Researcher: The target is phytanoyl-CoA dioxygenase from Actinomycetes.

Target sequence: MATVTFLDETVSGERRDGLALAGLPDALTARELIRLRVREEVARHNAAPYGRFAGLVQPEEPQPGWLRRLDWERQADIAERAFLRNGFFMLAGDRQIEELDELVDLTGDPELVFIKLVPLVGG

Starting binder: QSYWILMKRQMIEALEEYIKEKKSGGFDPHIAERLLKLAKSFLKKHPDDKELKEMLKKAEEAAKQ

Folding the sequences together gives this model.
């Protein structure tokens, strides 16, 4: 069983708060890791849906203020497309994970760094 | 849909900032190495973009100094 810590950074190395998931297998594909991260972020958002979604990628459509609940599978699909277009980069240590179906070794309880190139929501 | 234009602009700005800061000694070498790797990966998906090729080449030359 492994724990992964998802960390966000800017291109200049400024770090932000992370998200940890425990109880994972010793390896998962990048696709699976992205989807698991998004599912957790959406679940947290939907539990207290005030303000802008703070997850990996923004929803494709603006939501009215009172209808802020998100569908995690839809958000995960958006995240996969963003990954394929270099909307964010995903790193394990110094190695960039470049393919959705690439297996990532989790036996070391790694930190996975996500670097967002383009914010999807202005302001 | 101009996701490419936005992403390219952000990458170019990051490379320009690196070149500027490298000359003044203000850029963390570990972050610089990572930036250049990411820029190469970014260009690989858009191999015919001349502006990106030129900017990456300039940043790589700055790194040798």
């Amino acid at each position: 069983m492994a724990t992964v810590t998802f960390l966000d950074e800017t291109v200049s190395g400024e770090r932000r708060d992370g998200l940890a998931l425990a109880g994972l297998p010793d390896a998962l594909t990048a696709r699976e890791l992205i989807r698991l991260r998004v599912r957790e972020e959406v679940a947290r958002h939907n539990a207290a849906p005030y303000g802008r979604f703070a997850g990996l990628v923004q929803p494709e459509e603006p939501q009215p203020g009172w209808l802020r609940r998100l569908d995690w599978e839809r958000q995960a699909d958006i995240a996969e497309r963003a990954f394929l277009r270099n909307g964010f980069f995903m790193l394990a240590g110094d190695r960039q994970i470049e393919e959705l179906d690439e297996l990532v070794d989790l036996t070391g309880d790694p930190e996975l760094v996500f670097i967002k190139l383009v914010p999807l929501v202005g302001g | 849909q101009s996701y490419w234009i936005l992403m390219k602009r952000q990458m170019i700005e990051a490379l320009e900032e690196y070149i500027k800061e490298k000359k003044s000694g203000g850029f963390d070498p570990h972050i610089a190495e990572r930036l250049l790797k990411l820029a190469k990966s970014f260009l690989k998906k858009h191999p015919d973009d001349k502006e990106l090729k030129e900017m990456l080449k300039k940043a790589e030359e700055a790194a040798k100094q």

Modeller: All structures and binding outcomes here are computed, not measured.

Researcher: The first trial combines M7Y, L38F, F42Y and K45R. In the binder's first helix, M7 rests on target R85, N86 and V118. In the second, L38 and F42 share target F89, while K45 hydrogen-bonds to target N86 and the L84 backbone.

Modeller: The variant is a far poorer predicted binder, with no reliable placement on the target. Larger side chains may crowd the interface, but none can be singled out. The starting design remains the parent.

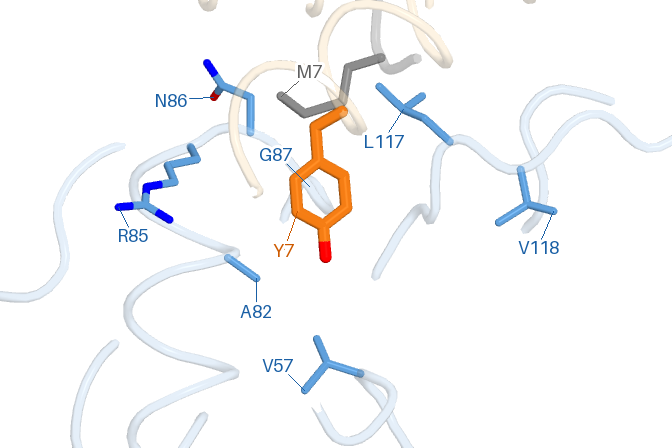
M7Y near target R85, N86 and V118, with the old side chain gray, the new one orange and target residues blue. The close-ups each come from a single predicted structure, whose polar contacts are dashed; the text follows the consensus of the predictions, so the two can differ.

Researcher: What about M7A, Q10L and I31L? Besides M7, these replace Q10, which lies against target L117, and second-helix I31, against target S12 and G13.

Modeller: They are predicted to weaken binding severely, leaving the binder's position uncertain. Alanine removes most of methionine's packing surface, which could contribute.

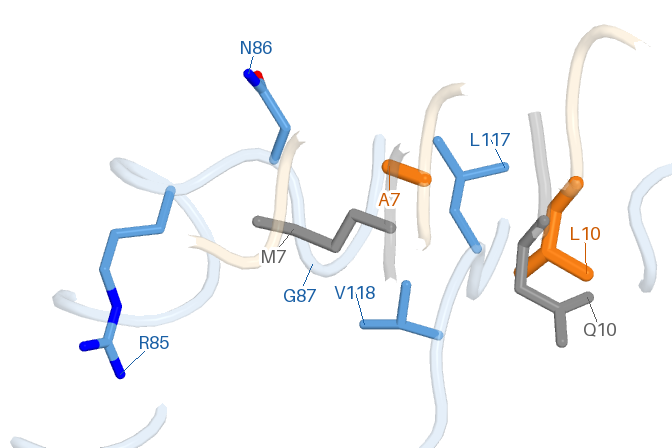
M7A and Q10L beside target R85, N86, L117 and V118.

Researcher: And Q10R, I31V and F42W? The original F42 contacts target N86, F89 and L117.

Modeller: This combination underperforms badly in silico, and no dependable complex emerges. Tryptophan may be too bulky here, though the added charge or shortened I31 could also matter.

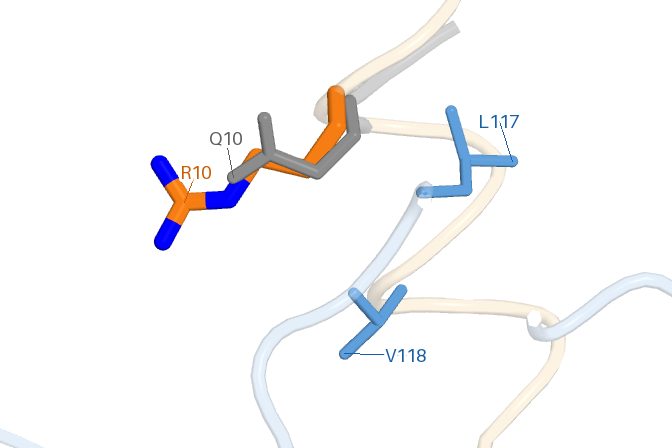
Q10R overlaid on the parent's pose, with target L117 and V118.

Researcher: Next come L6M, R34Y and F42L. First-helix L6 touches target V118. Second-helix R34 forms a salt bridge with target E9, hydrogen-bonds to the T10 backbone and lies across L91 and I115.

Modeller: The design is predicted to bind far worse, without a settled pose. Tyrosine cannot supply the salt bridge and leucine lacks the ring of F42, so there are several suspects.

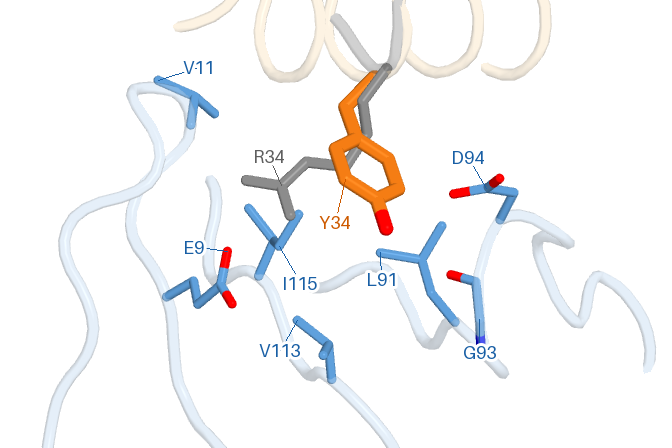
R34Y overlaid on the parent's pose, with target E9, L91 and I115.

Researcher: What does K53R do? That lysine sits in the third helix, with no lasting target contact.

Modeller: Predicted binding is about unchanged. Arginine keeps the charge and makes no lasting contact either. Binder M7 loses target R85, and K45 its hydrogen bond to target N86, apparently at little cost. The parent stays.

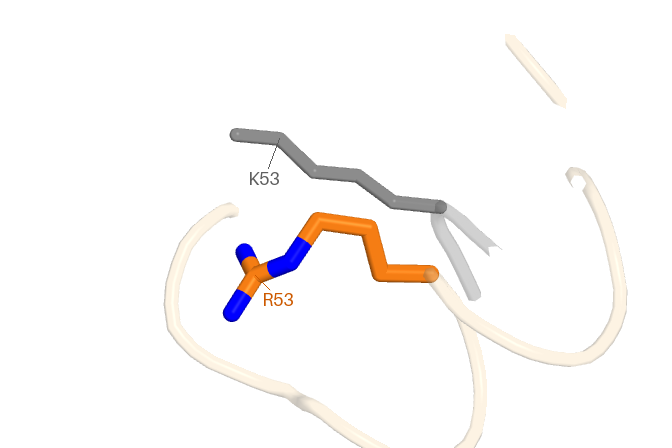
K53R, with no target residue close enough to draw.

Researcher: Consider Y3D, Q10E and K37M. First-helix Y3 grazes target R85 and L120, Q10 meets target L117, and second-helix K37 only brushes target D94 and Q96.

Modeller: This design outperforms the parent in silico and replaces it. D3 forms a salt bridge with target R85, E10 contacts target L117 and V118, and M37 settles against target Q96, although M7 loses target R85. Turning marginal contacts into charge pairing and packing plausibly helps, but the credit belongs to the set.

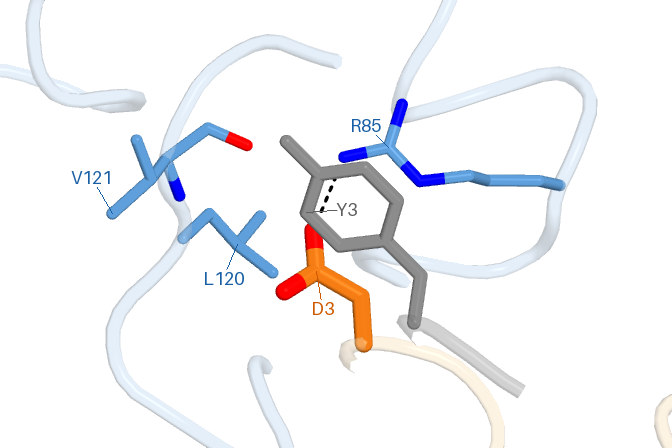
Y3D with target R85, L120 and V121.

Researcher: How does L35M fare? This second-helix leucine hardly reaches target V11.

Modeller: It is a poorer predicted binder, so it is dropped. Methionine does pack against target V11, which shows that added contact need not be a gain. The contacts don't explain the decline.

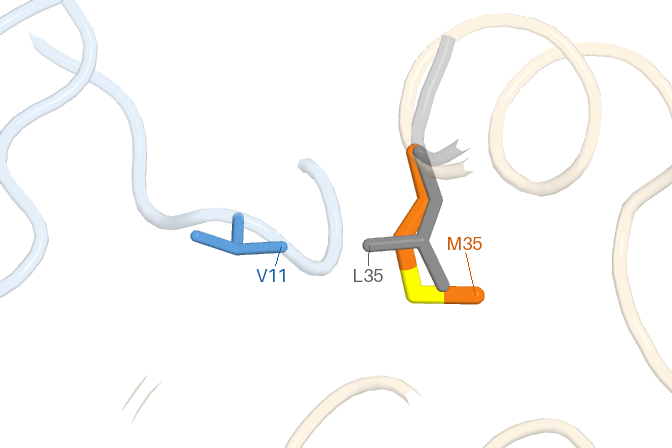
L35M beside target V11.

Researcher: Now L6N, I31L and R34Q. In this parent, L6 skims target V118, I31 touches target S12, and R34 pairs with target E9 while covering L91 and I115.

Modeller: Predicted binding weakens sharply, and the binder has no clear placement. Glutamine is shorter than arginine and uncharged, so the lost salt bridge is a plausible contributor.

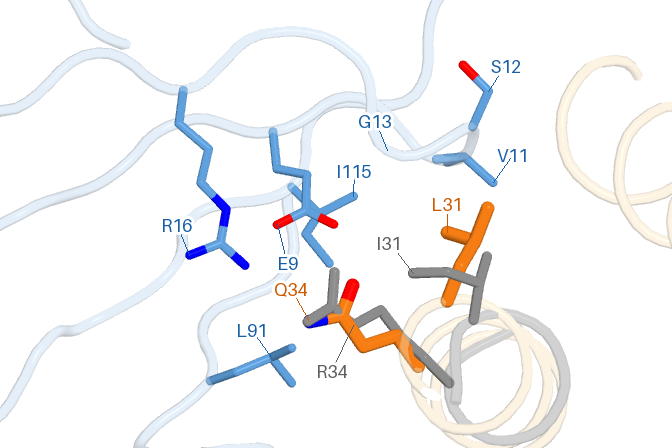
R34Q and I31L with target E9, S12, L91 and I115.

Researcher: What of E10W, M37T and L38N? E10 lies on target L117 and V118, M37 on target Q96, and L38 on target F89 and Q96.

Modeller: The variant is predicted to bind much worse, and its docking is unresolved. Asparagine would put a polar amide against the target's nonpolar F89, though the bulky tryptophan or short threonine might also hurt.

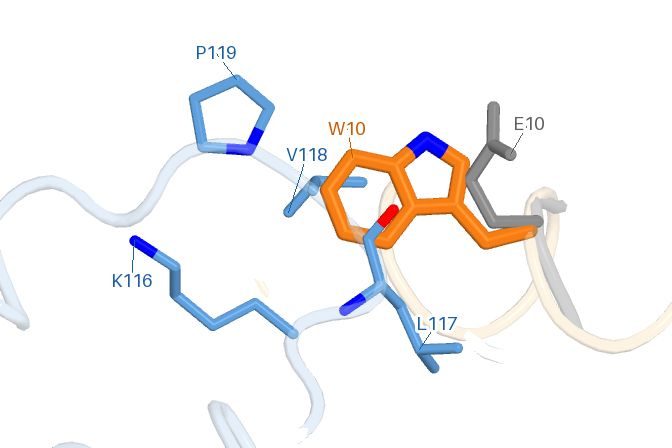
E10W overlaid on the parent's pose, with target L117 and V118.

Researcher: And R34N alone, replacing the arginine that contacts target E9, L91 and I115?

Modeller: It underperforms by a wide margin in silico, with no trustworthy pose. This isolates position 34. Arginine probably serves both by pairing its charged tip with target E9 and by laying its long stem on the hydrophobic strand residues. Asparagine has neither the charge nor the reach.

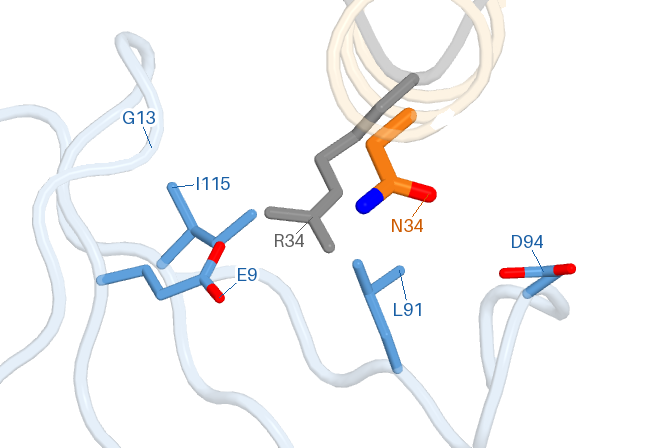
R34N with target E9, L91 and I115.

Researcher: What happens with L35D, at the leucine on the fringe of target V11?

Modeller: It is predicted to strengthen binding and becomes the parent. Aspartate packs against target V11. Elsewhere, binder D3, W4 and L6 gain contacts with target G87, R85 and L117, respectively, while M7 loses target G87, and M11 and F42 lose target L117. Since methionine also reached V11, that contact is unlikely to be the explanation. The smaller, charged side chain may let the helices sit differently.

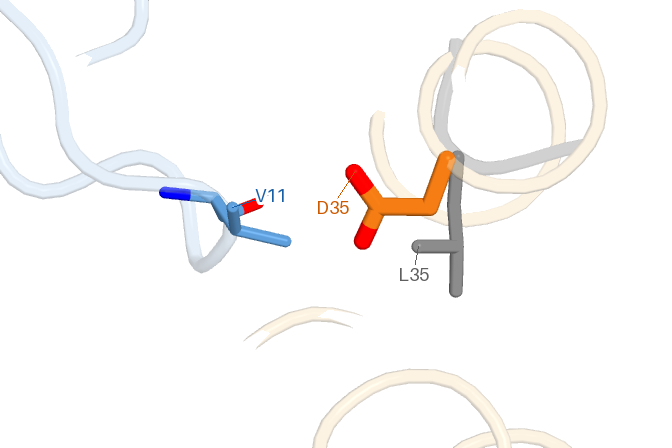
L35D beside target V11.

Researcher: Take D3Q, R34K, D35K and K44Y. D3, R34 and second-helix K44 form salt bridges with target R85, E9 and E98, respectively, and D35 touches target V11.

Modeller: Together they give a much poorer predicted binder with no convincing pose. Removing charges at 3 and 44 and reversing one at 35 may spoil the electrostatic match. Lysine keeps the charge at 34, but this trial cannot show whether that suffices.

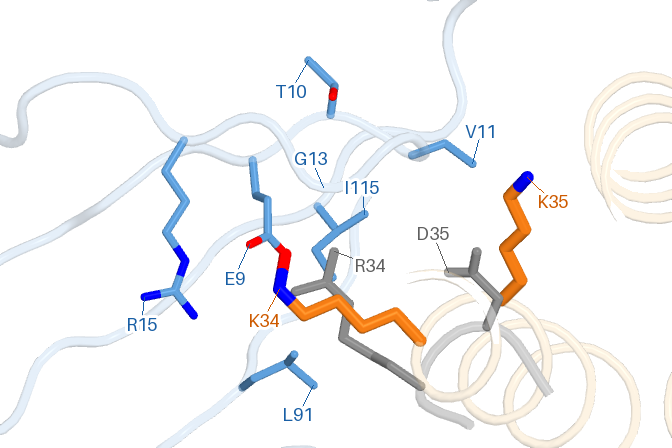
R34K and D35K with target E9, T10, V11 and I115.

Researcher: How about D3E, M7L and S41L? D3 pairs with target R85, and M7 now lies on target F89, K116 and L117. Second-helix S41 hydrogen-bonds to target Q96 and E98.

Modeller: This trio is predicted to weaken binding greatly, leaving the complex ill-defined. Leucine cannot make serine's side-chain hydrogen bonds, although even the milder swaps could disturb the fit.

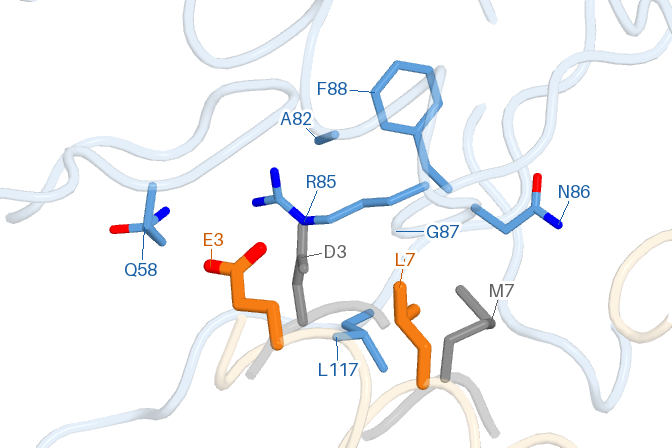
M7L and D3E overlaid on the parent's pose, with target R85, G87 and L117.

Researcher: Next are W4S, M11L, H30Y and K57E. In the first helix, W4 rests on target R85, and M11 on target V11 and F89. Second-helix H30 grazes target D94, and third-helix K57 has no stable contact.

Modeller: The variant far outperforms the parent in silico and takes its place. Y30 hydrogen-bonds to target D94, S4 and L11 keep their predecessors' partners, and E57 stays clear of the target. Binder L38 loses target Q96, and S41 its bond to target E98. Tyrosine's longer reach is an attractive explanation, but no substitution here is isolated.

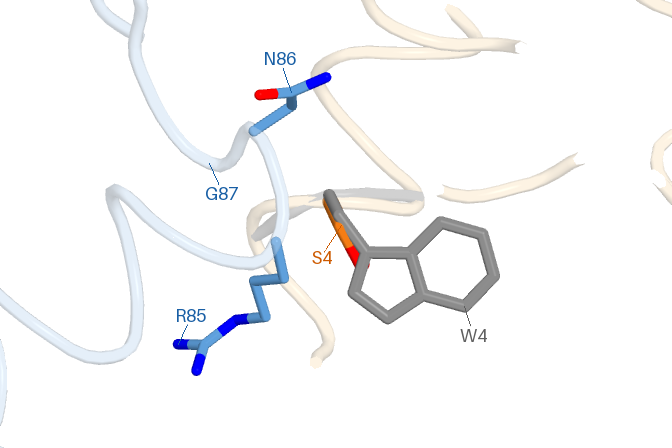
W4S with target R85, N86 and G87.

Researcher: And Y30N, R34Q and F42L? Y30 bonds to target D94, R34 pairs with target E9, and F42 lies against target N86 and F89.

Modeller: The result is a far poorer predicted binder that cannot be placed with confidence. Every side chain shrinks, probably sacrificing reach and packing, and R34 is again among those lost.

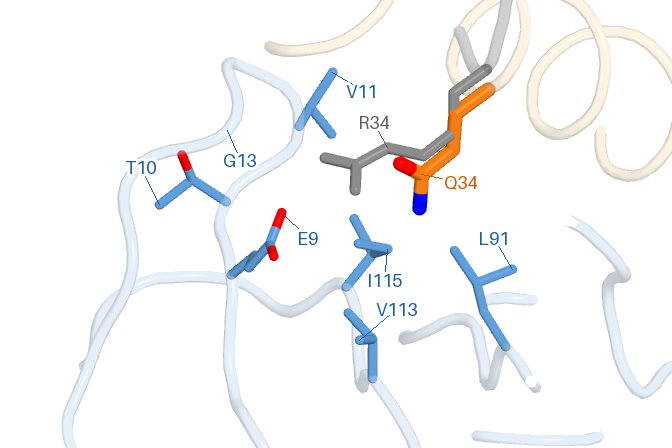
R34Q overlaid on the parent's pose, with target E9, L91 and I115.

Researcher: What about S41K alone? Here the serine hydrogen-bonds to target Q96 and, through a backbone bond, to target N86.

Modeller: It is predicted to bind far worse, with no stable placement. Lysine might seem suited to nearby target E98, but the site probably has room only for a small residue. That would also fit the trial containing S41L.

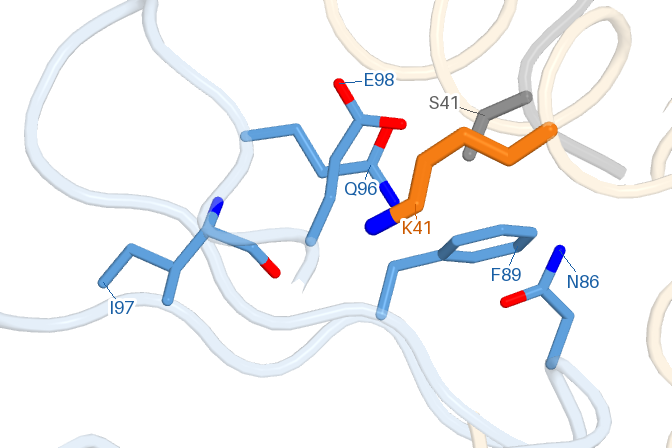
S41K overlaid on the parent's pose, with target N86, F89, Q96 and E98.

Researcher: Consider I31V, R34G, M37L and L38Y, all in the second helix. I31 touches target S12, R34 pairs with target E9, M37 meets target Q96, and L38 contacts target F89 and I115.

Modeller: The design underperforms heavily in silico, with its pose undetermined. Glycine removes the arginine side chain and may loosen the helix, which could account for much of this, so little can be said about the other substitutions.

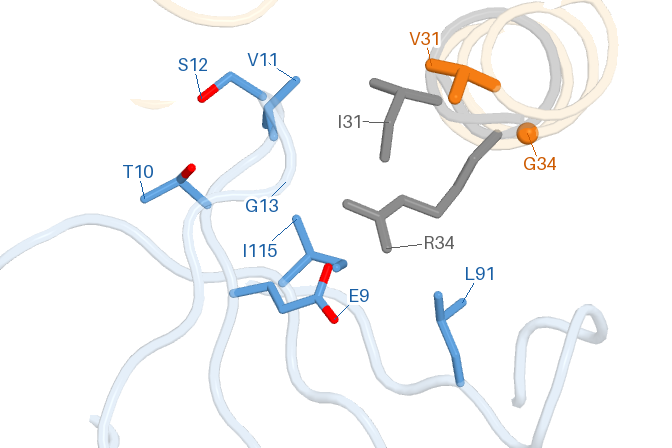
R34G and I31V overlaid on the parent's pose, with target E9, S12, L91 and I115.

Researcher: What does F42Y do alone, where the ring meets target N86 and F89?

Modeller: It is a comparable predicted binder, so the parent stays. Tyrosine keeps the same partners, suggesting that the hydroxyl is tolerated but adds little. The first trial's decline may therefore have come from its other substitutions, although the parent differed.

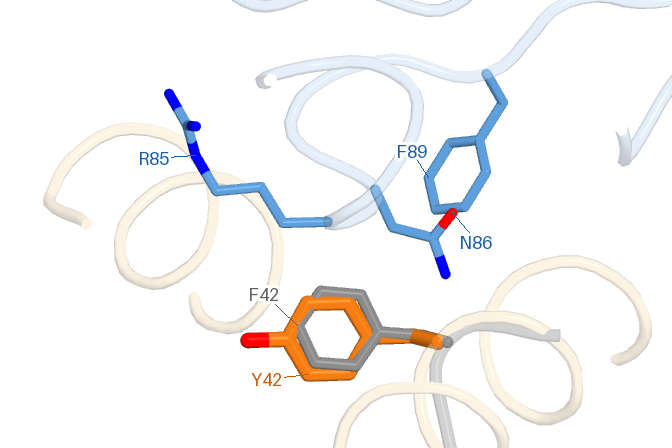
F42Y with target R85, N86 and F89.

Researcher: Which design is best overall?

Modeller: The one carrying Y3D, W4S, Q10E, M11L, H30Y, L35D, K37M and K57E. It is predicted to bind far better than the start, with a confidently modelled interface.

Final binder: QSDSILMKRELIEALEEYIKEKKSGGFDPYIAERDLMLAKSFLKKHPDDKELKEMLEKAEEAAKQ

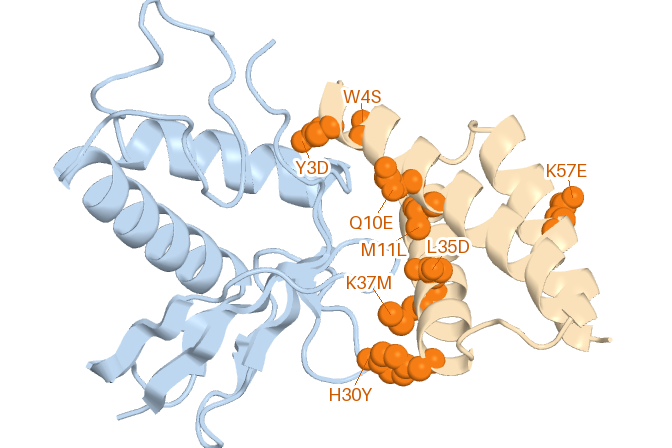
The final complex, with the target pale blue, the binder pale orange and side chains that differ from the start as orange spheres.

Researcher: So what does this target want from a binder?

Modeller: The predictions favor a nonpolar core bordered by matched polar groups. Binder M7, L11, L38 and F42 gather around target F89, and tyrosine also serves at 42. The clearest requirements are arginine at 34, spanning target E9, L91 and I115, and a small residue at 41, where serine bonds to target Q96. At 35, aspartate is favored over leucine or methionine.

Around that core, the best design pairs D3 with target R85, K44 with target E98 and Y30 with target D94, while M37 rests on target Q96 and K45 bonds to the target's L84 backbone. None of these is tested alone. The third helix appears to contribute little directly.

The predictions argue against shortening or neutralizing R34, putting a long side chain at 41, or adding hydrophobic contact at 35 for its own sake. Replacing several established contacts at once is also risky for predicted binding: the gains come mostly with changes at positions that had only grazed the target.